Target: DUF6471 domain-containing protein, from Alphaproteobacteria.

Target sequence: MANALDMMANITVKGAWMAETEAAASTDTAEWQARAKNLLKAELKRRGVTYAQLVEKLAVIGVHETEPNIRNKIARGSFTAVFLLQVMAAIGAKELRID
Starting binder: MSKKEKINELIEIIEKDPNLTPSQKDSFIRILLDQLSGKKKISIEDALKALEDIERDAAKNGKKSSDKGMFAFAAAILIIFSS

A model of the two together, with the target as the first chain:
């Protein structure tokens, strides 16, 4: 498969260029979105907050979302840093230890 | 990796972010260092306000806010408040 090796070399050159471009953009955004998603899901699980409860808690602080939208944002990890902290504020960062 | 080491890494990311002004970087980093040292407590609502102010300024100027620095700050805040 000499053509496969030549095709692999061509894919590698294009892949390296696209990876460099996407890594610059993806490392800035996708990496941190994935980390933020994991942190948010873990905190909701730790506190036992359902998405339905999160909708209610967000409304208390003036953030109006539907449960399907919240579910999609969290599953996709496409939420903003502002939304992330809005959720944390809504679910009771007031439980911080006092020391 | 310890919590402090994770937060220090996030501070470096904020420092290196070309899309934040020096004033914005200093504001984020001061908030995080004050929380780590225990010198000054900040609420998660105060941290949220800092993020919202930057997004508002970017929107006024027709600019997108920095994703990297904004998420690094938010992640550091979550690490501090989730323990």
């Amino acid at each position: 498969m000499a053509n496969a090796l030549d095709m692999m070399a061509n894919i590698t050159v294009k892949g390296a260029w696209m990876a460099e471009t996407e890594a610059a953009a993806s490392t800035d955004t996708a990496e941190w979105q994935a980390r933020a998603k994991n942190l948010l899901k873990a905190e909701l699980k730790r506190r036992g907050v359902t998405y339905a409860q999160l909708v209610e808690k967000l409304a208390v602080i003036g953030v109006h979302e539907t449960e399907p939208n919240i579910r999609n944002k969290i599953a996709r990890g496409s939420f903003t840093a502002v939304f992330l902290l809005q959720v944390m504020a809504a679910i009771g960062a007031k439980e911080l230890r006092i020391d | 990796m310890s919590k402090k080491e994770k937060i220090n890494e996030l501070i470096e990311i904020i420092e290196k972010d070309p899309n934040l002004t020096p004033s914005q970087k200093d504001s984020f980093i001061r908030i995080l260092l004050d929380q780590l040292s225990g010198k000054k407590k900040i609420s998660i609502e105060d941290a949220l306000k800092a993020l919202e102010d930057i997004e508002r300024d970017a929107a006024k100027n027709g600019k997108k806010s920095s994703d990297k620095g904004m998420f690094a700050f938010a992640a550091a805040i979550l690490i501090i408040f989730s323990s």

Every structure and every change in binding described here is a computed prediction, not a laboratory measurement.

## Ala47 and Ala74

Q: The first mutant of the starting binder makes two changes, Ala47 to Ile in the third helix and Ala74 to Tyr in the fourth. How does it compare?

A: It is predicted to destabilize the complex severely, so the starting binder remains the current lead. In the lead, the binder's Ala74 rests against the target's Leu85, while Ala47 only grazes that same leucine. With both changes in place, no reliable docked arrangement is predicted. Both new side chains are much larger than alanine, so crowding is a plausible cause, but the pair can't say which one matters more.

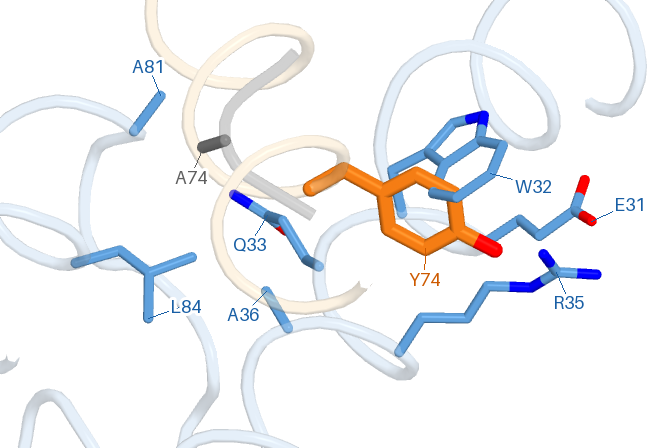
Ala74 to Tyr laid onto the earlier design's pose, with the old side chain in gray, the new one in orange and target residues including Trp32, Ala36, Ala81 and Leu84 in blue. Throughout, dashed lines are the polar contacts of just the one model drawn; only those that persist from model to model count as bonds in the text.

## Lys68

Q: Lys68 sits in the binder's fourth helix. What happens in a mutant whose only change is Lys68 to Gln?

A: Almost nothing: the mutant scores level with the current lead, which stays in place. The binder's Lys68 makes only slight contact with the target's Trp32, whereas Gln68 packs against it. Gln is polar but uncharged, so a positive charge is probably not essential here.

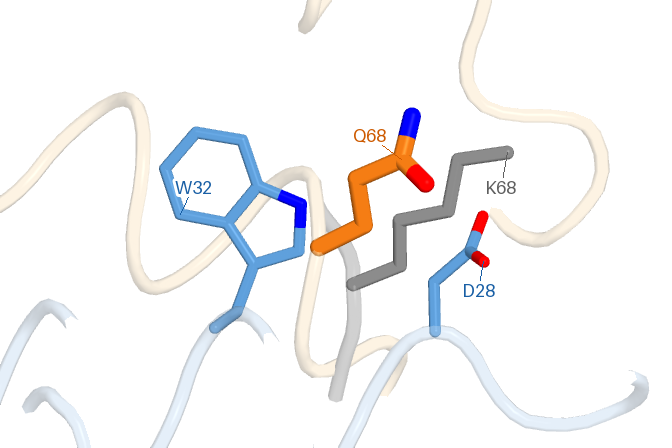
Lys68 to Gln, shown with the target's Asp28 and Trp32.

## Asp67 and Ser82

Q: Two polar positions of the fourth helix change together, Asp67 to Gln and Ser82 to Gln. Does this mutant gain or lose?

A: Neither; it is predicted to bind about as well as the current lead, which is kept. The binder's Asp67 hydrogen-bonds to the target's Thr29, and Gln67 packs on that threonine instead. Gln82 gains a hydrogen bond to the target's Glu43. The binder also shifts: its Leu78 loses the target's Leu84 and Leu85, while Gln35 and Ile42 pick up Leu96 and Phe81 picks up Met88. These gains and losses may roughly cancel.

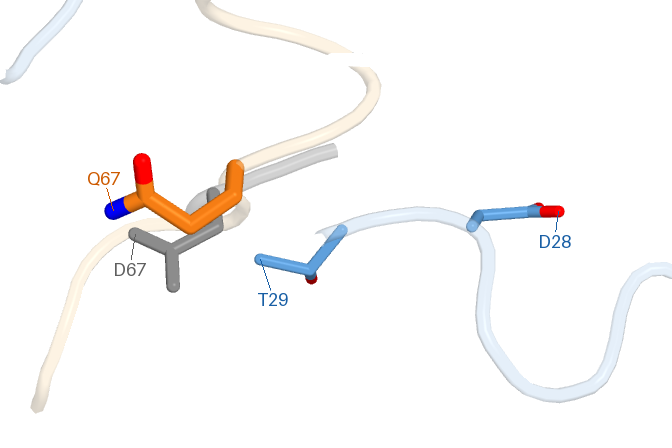
Asp67 to Gln, shown with the target's Asp28 and Thr29.

## Glu9 and Ala47

Q: The next mutant combines Glu9 to Lys, in the first helix, with Ala47 to Ile, in the third. What is the result?

A: This pair is expected to hurt binding badly, and the current lead is unchanged. Before the changes, the binder's Glu9 has no steady partner on the target and Ala47 just brushes Leu85. Afterwards, no dependable pose is predicted. Ile47 has now appeared in two failing pairs, which hints that extra bulk is poorly tolerated there, though neither pair isolates it.

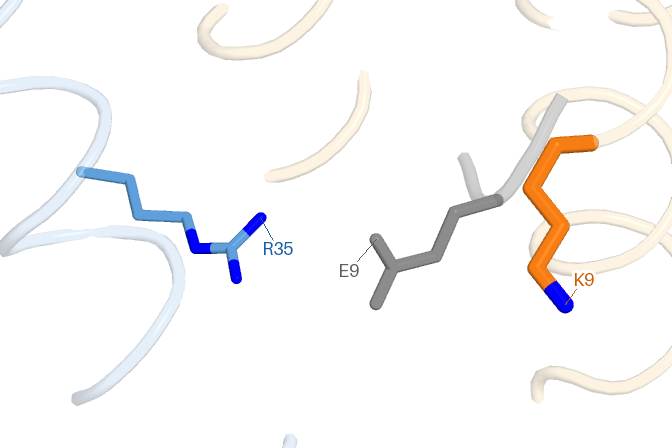
Glu9 to Lys laid onto the earlier design's pose, shown with the target's Arg35.

## Leu10 and Phe71

Q: Here two hydrophobic side chains shrink: Leu10 to Ala in the first helix and Phe71 to Leu in the fourth. What does the smaller pair do?

A: The mutant scores above the starting binder and becomes the current lead. The binder's Phe71 packs on the target's Trp32, Ala36, Phe79, Thr80 and Ala81; Leu71 keeps only Ala81 and adds Gln33. Ala10 lightly touches Trp32, which Leu10 did not steadily reach. Elsewhere, the binder's Ile79 gains Leu39 and Leu78 loses Leu85. Since position 71 itself loses contacts, the gain may owe more to a new salt bridge between the binder's Glu9 and the target's Arg35, whose charges are opposite.

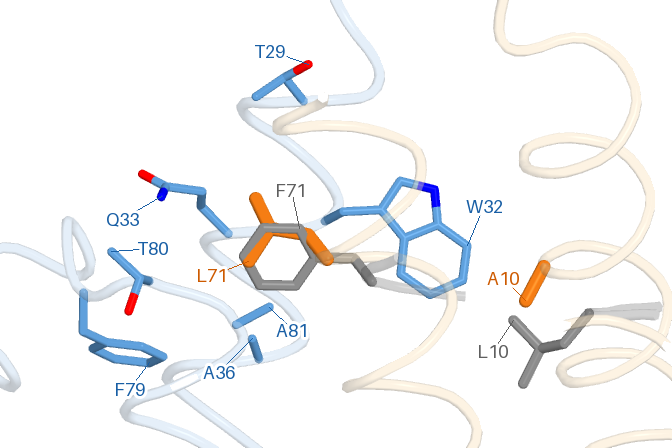
Phe71 to Leu and Leu10 to Ala, shown with target residues including Trp32, Gln33, Ala36, Phe79 and Ala81.

## Lys68 and Ala72

Q: Two aromatic side chains enter the fourth helix together, Lys68 to Tyr and Ala72 to Phe. Can the interface take them?

A: Apparently not: the mutant falls far below the current lead, which stands. In the lead, the binder's Lys68 packs on the target's Asp28 and Ala72 packs on Trp32. With both aromatics present, the predicted pose is no longer trustworthy. Phe is far larger than Ala, so a clash near Trp32 is possible, but the two changes are not tested apart.

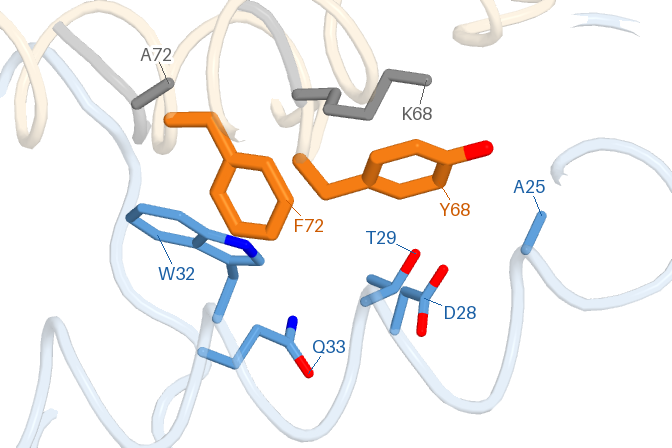
Lys68 to Tyr and Ala72 to Phe, shown with target residues including Asp28, Thr29, Trp32 and Gln33.

## Glu45 and Ala75

Q: This mutant changes Glu45 to Gln in the third helix and Ala75 to Leu in the fourth. How does it fare?

A: The pair is predicted to stabilize the complex, and it is the new current lead. The binder's Glu45 gives up a salt bridge with the target's Lys94, and Gln45 merely skims Ala89. At the other site, Ala75 touches only the target's Trp32, while Leu75 also covers Arg35 and Ala36. The binder's Leu78 regains Leu85, though Ile77 loses it and Ile79 loses Leu39. The larger hydrophobic surface at 75 probably helps, but the companion change shares the result.

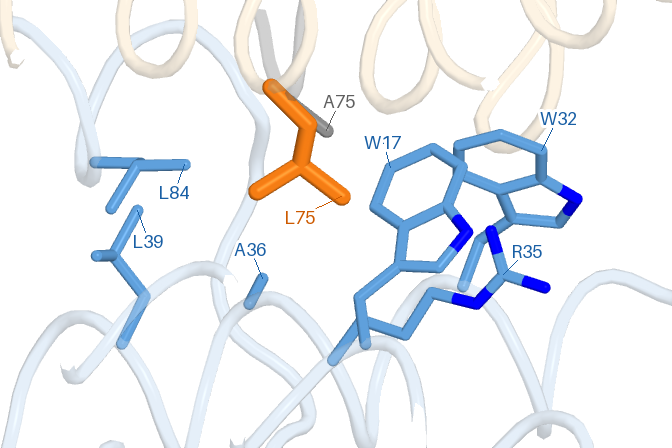
Ala75 to Leu, with the old binder laid onto the new pose, shown with target residues including Trp32, Arg35, Ala36 and Leu39.

## Ile42 and Leu75

Q: Starting from the current lead, Ile42 to Phe, in a loop, joins Leu75 to Ile, in the fourth helix. Is this an improvement?

A: No, the mutant scores below the current lead, which is retained. Yet the contacts look favorable: the binder's Ile75 keeps the target's Trp32, Arg35 and Ala36 and adds Leu39, and the binder's Ile77 gains Leu85. Position 42 has no steady target contact before or after. The listed contacts therefore don't explain the drop.

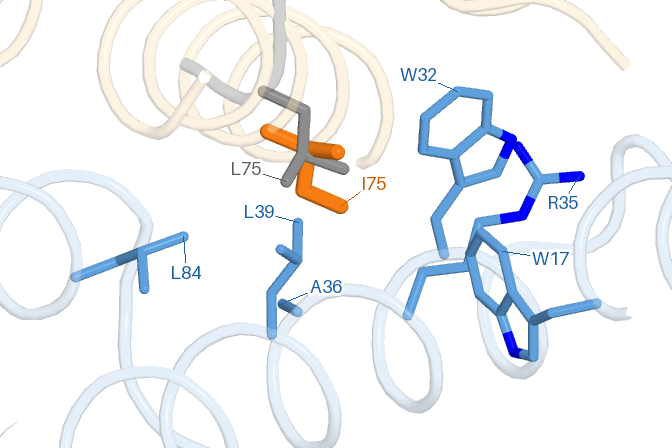
Leu75 to Ile, shown with target residues including Trp32, Arg35, Ala36 and Leu39.

## Glu9

Q: What if the first helix's Glu9 changes alone, with Glu9 to Arg reversing its charge?

A: The change is expected to hurt, so the current lead holds. The binder's Glu9 packs on the target's Trp32 and forms a salt bridge with Arg35, despite lying near the like-charged Glu31. Arg9 only grazes Trp32, and the binder shifts. Arginine shares Arg35's positive charge and cannot replace that salt bridge, which probably accounts for much of the loss.

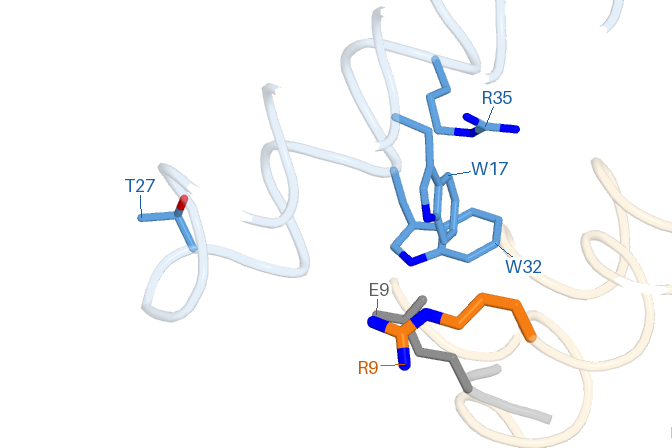
Glu9 to Arg, shown with the target's Trp17, Thr27, Trp32 and Arg35.

## Leu48 and Leu75

Q: Two leucines are replaced at once, Leu48 to Lys in the third helix and Leu75 to Tyr in the fourth. Where does that leave the complex?

A: Much worse off, by prediction, and the current lead does not change. The binder's Leu48 packs on the target's Val82, Leu85 and Gln86; Lys48 keeps the last two. Leu75 covers Trp32, Arg35 and Ala36, while Tyr75 holds Trp32 and adds Leu39 but loses the others. The whole binder shifts. Placing a charge beside the hydrophobic Leu85 is a likely cost, although Tyr75 may be equally to blame.

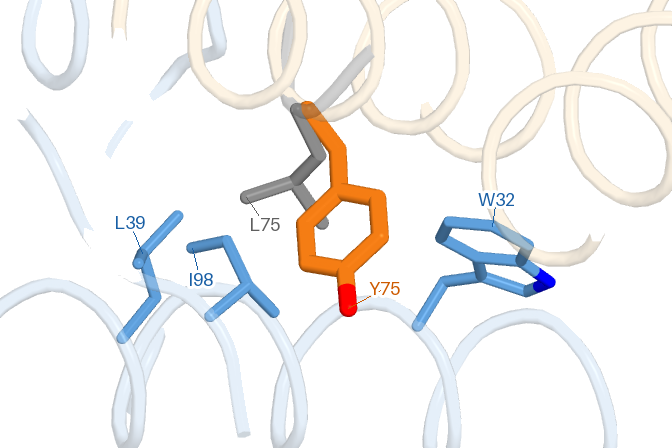
Leu75 to Tyr, with the old binder laid onto the new pose, shown with the target's Trp32, Leu39 and Ile98.

## Glu52 and Leu71

Q: The next mutant pairs Glu52 to Asp, in the third helix, with Leu71 to Met, in the fourth. Do these modest swaps matter?

A: They do: together they are predicted to destabilize the complex, and the current lead remains. The binder's Glu52 packs on the target's Val82, but Asp52 scarcely reaches it, as its shorter side chain would suggest. Met71 trades Gln33 for Ala36 and Phe79 while keeping Trp32 and Ala81. The binder's Leu75 also loses Arg35. More contacts at 71 evidently do not rescue the pair.

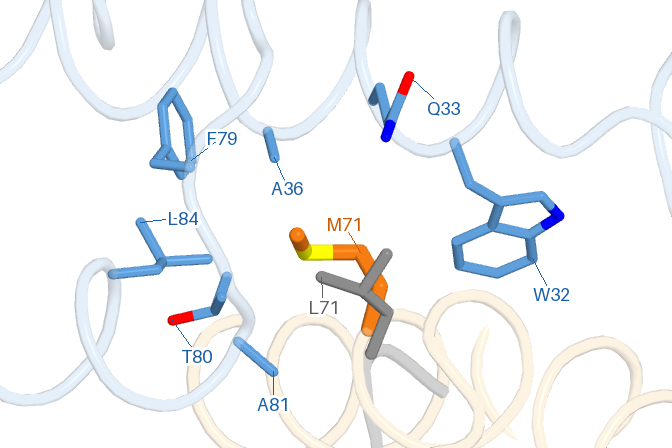
Leu71 to Met, shown with target residues including Trp32, Gln33, Ala36, Phe79 and Ala81.

## Ile13

Q: Ile13, in the first helix, is trimmed by a single change, Ile13 to Ala. What follows?

A: The mutant is predicted to stabilize the complex and takes over as the current lead. Both the binder's Ile13 and its replacement, Ala13, pack on the target's Trp32, so the contact survives the loss of size. The binder's Leu75 also gains Leu84. A smaller side chain may simply fit better beside the bulky tryptophan.

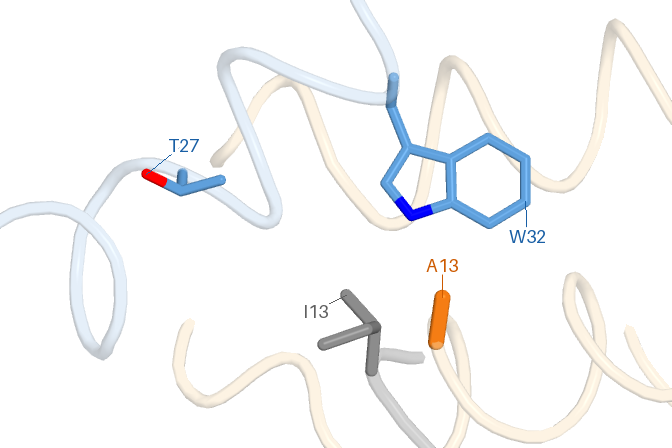
Ile13 to Ala, shown with the target's Thr27 and Trp32.

## Leu48 and Leu75 again

Q: Both leucines now change to other hydrophobic residues, Leu48 to Ile and Leu75 to Met. How does this version compare?

A: It scores above its parent and becomes the current lead. The binder's Ile48 keeps the target's Leu85 and Gln86 but drops Val82. Met75 keeps Trp32, Arg35, Ala36 and Leu39 but drops Leu84. With contacts lost at both positions, the contact pattern does not explain the gain, nor does it show which change provides it.

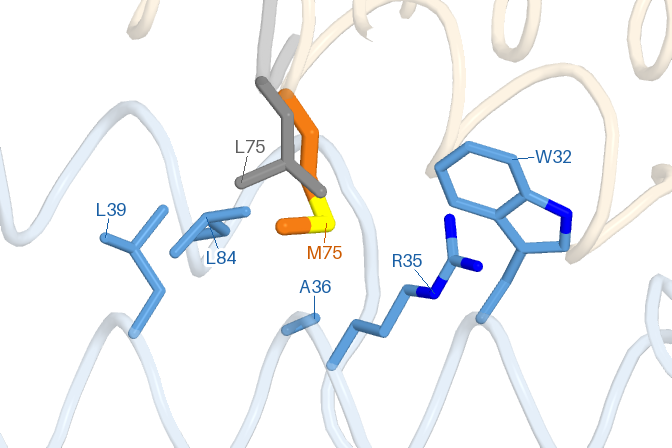
Leu75 to Met, shown with the target's Trp32, Arg35, Ala36, Leu39 and Leu84.

## Gln45 and Glu52

Q: Two third-helix positions change charge, Gln45 to Glu and Glu52 to Lys. Does the complex respond?

A: Hardly; the mutant is rated about equal to the current lead, which is kept. The binder's Gln45 barely meets the target's Ala89, and Glu45 has no steady contact. Lys52 still packs on Val82, as Glu52 does. Lysine's long side chain can plausibly preserve that contact despite its opposite charge.

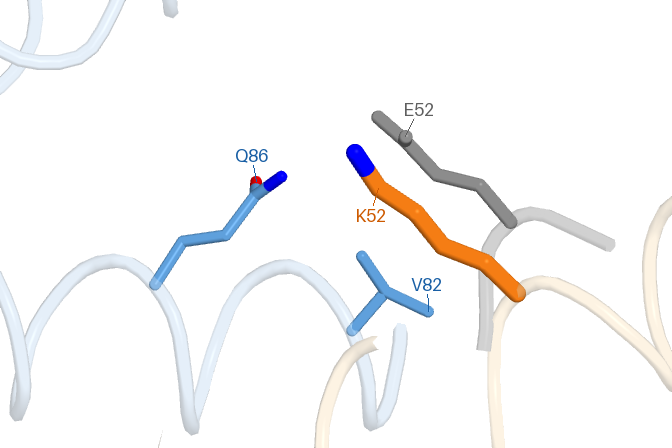
Glu52 to Lys, shown with the target's Val82 and Gln86.

## Asp67 and Leu78

Q: In the fourth helix, Asp67 to Glu is combined with Leu78 to Glu. What is the effect?

A: The effect is a large predicted loss, and the current lead stays. The binder's Asp67 hydrogen-bonds to the target's Gln33, whereas Glu67 packs on Thr29. Leu78 packs on Leu84, Leu85 and Met88; Glu78 keeps only Met88, adds Leu39 and comes near the like-charged Glu43. Ile77 gains Leu85, which is not enough. A negative charge in this hydrophobic area is the likelier problem, though the pair leaves some doubt.

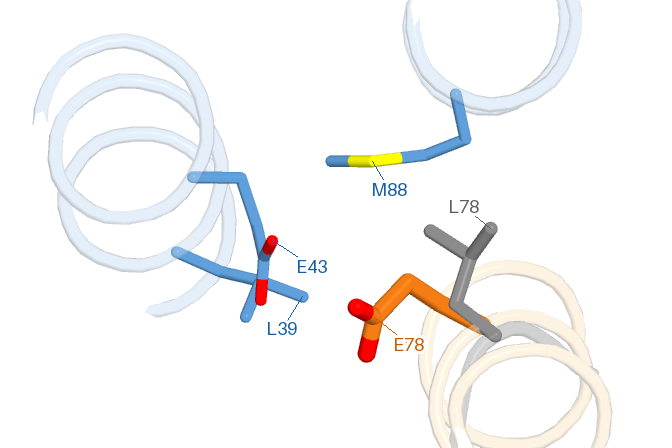
Leu78 to Glu, with the old binder laid onto the new pose, shown with the target's Leu39, Glu43 and Met88.

## Ser43 and Lys68

Q: Ser43 to Thr, in a loop, is tested with Lys68 to Gln, in the fourth helix. Does the pair move the prediction?

A: There is no clear movement, and the current lead is not replaced. The binder's Thr43 gains contact with the target's Ile98 and Asp99. Gln68 keeps Thr29 and Trp32, loses Asp28, and makes a hydrogen bond to Thr29 through its backbone. As Gln68 was also neutral alone, the site seems indifferent to losing its charge.

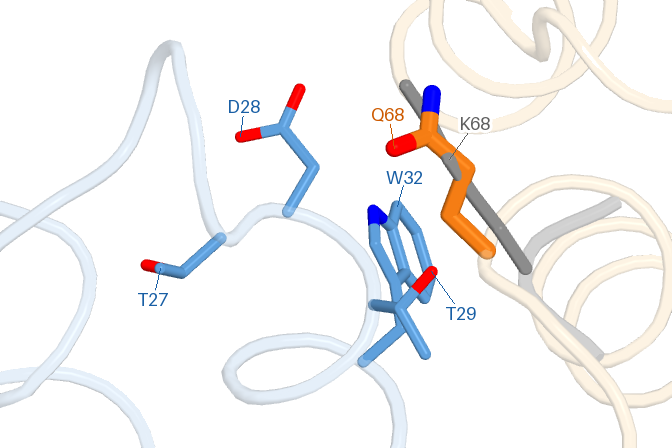
Lys68 to Gln, shown with the target's Thr27, Asp28, Thr29 and Trp32.

## The final design

Q: Which design is the overall best?

A: It is the lead carrying Leu10 to Ala, Ile13 to Ala, Glu45 to Gln, Leu48 to Ile, Phe71 to Leu and Ala75 to Met. It is predicted to bind far better than the starting binder.

Final binder: MSKKEKINEAIEAIEKDPNLTPSQKDSFIRILLDQLSGKKKISIQDAIKALEDIERDAAKNGKKSSDKGMLAFAMAILIIFSS

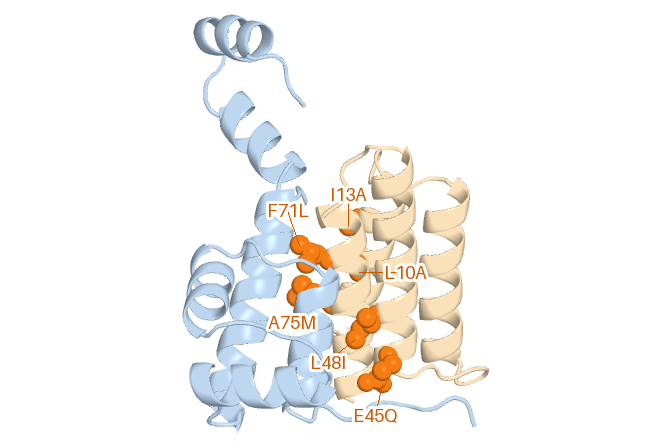
The whole final complex, with the target in pale blue, the binder in pale orange and the side chains that differ from the start as orange spheres.

## What this target wants

Q: What do the predictions favor in a binder for this site?

A: They favor a mostly hydrophobic face from the third and fourth helices. Binder positions 44, 48, 51, 74 and 78 meet the target's Leu85, and 75 covers Trp32, Arg35, Ala36 and Leu39. Leu or Met suits 75 and Leu or Ile suits 48, though these came in pairs. Near Trp32, small residues do well: Ala13 is supported by a change made alone, while Ala10 and Ala72 rest on paired results. Glu9 is worth keeping for Arg35, since reversing its charge alone hurts.

Position 68 tolerates Lys or Gln, and 52 appears to need a side chain long enough to reach Val82. The predictions advise against charge at 48 or 78 and added bulk at 47, 72 or 74, but each of those warnings comes from combined changes. Contact number alone is a poor guide: Leu71 touches less than Phe71, yet belongs to a better design.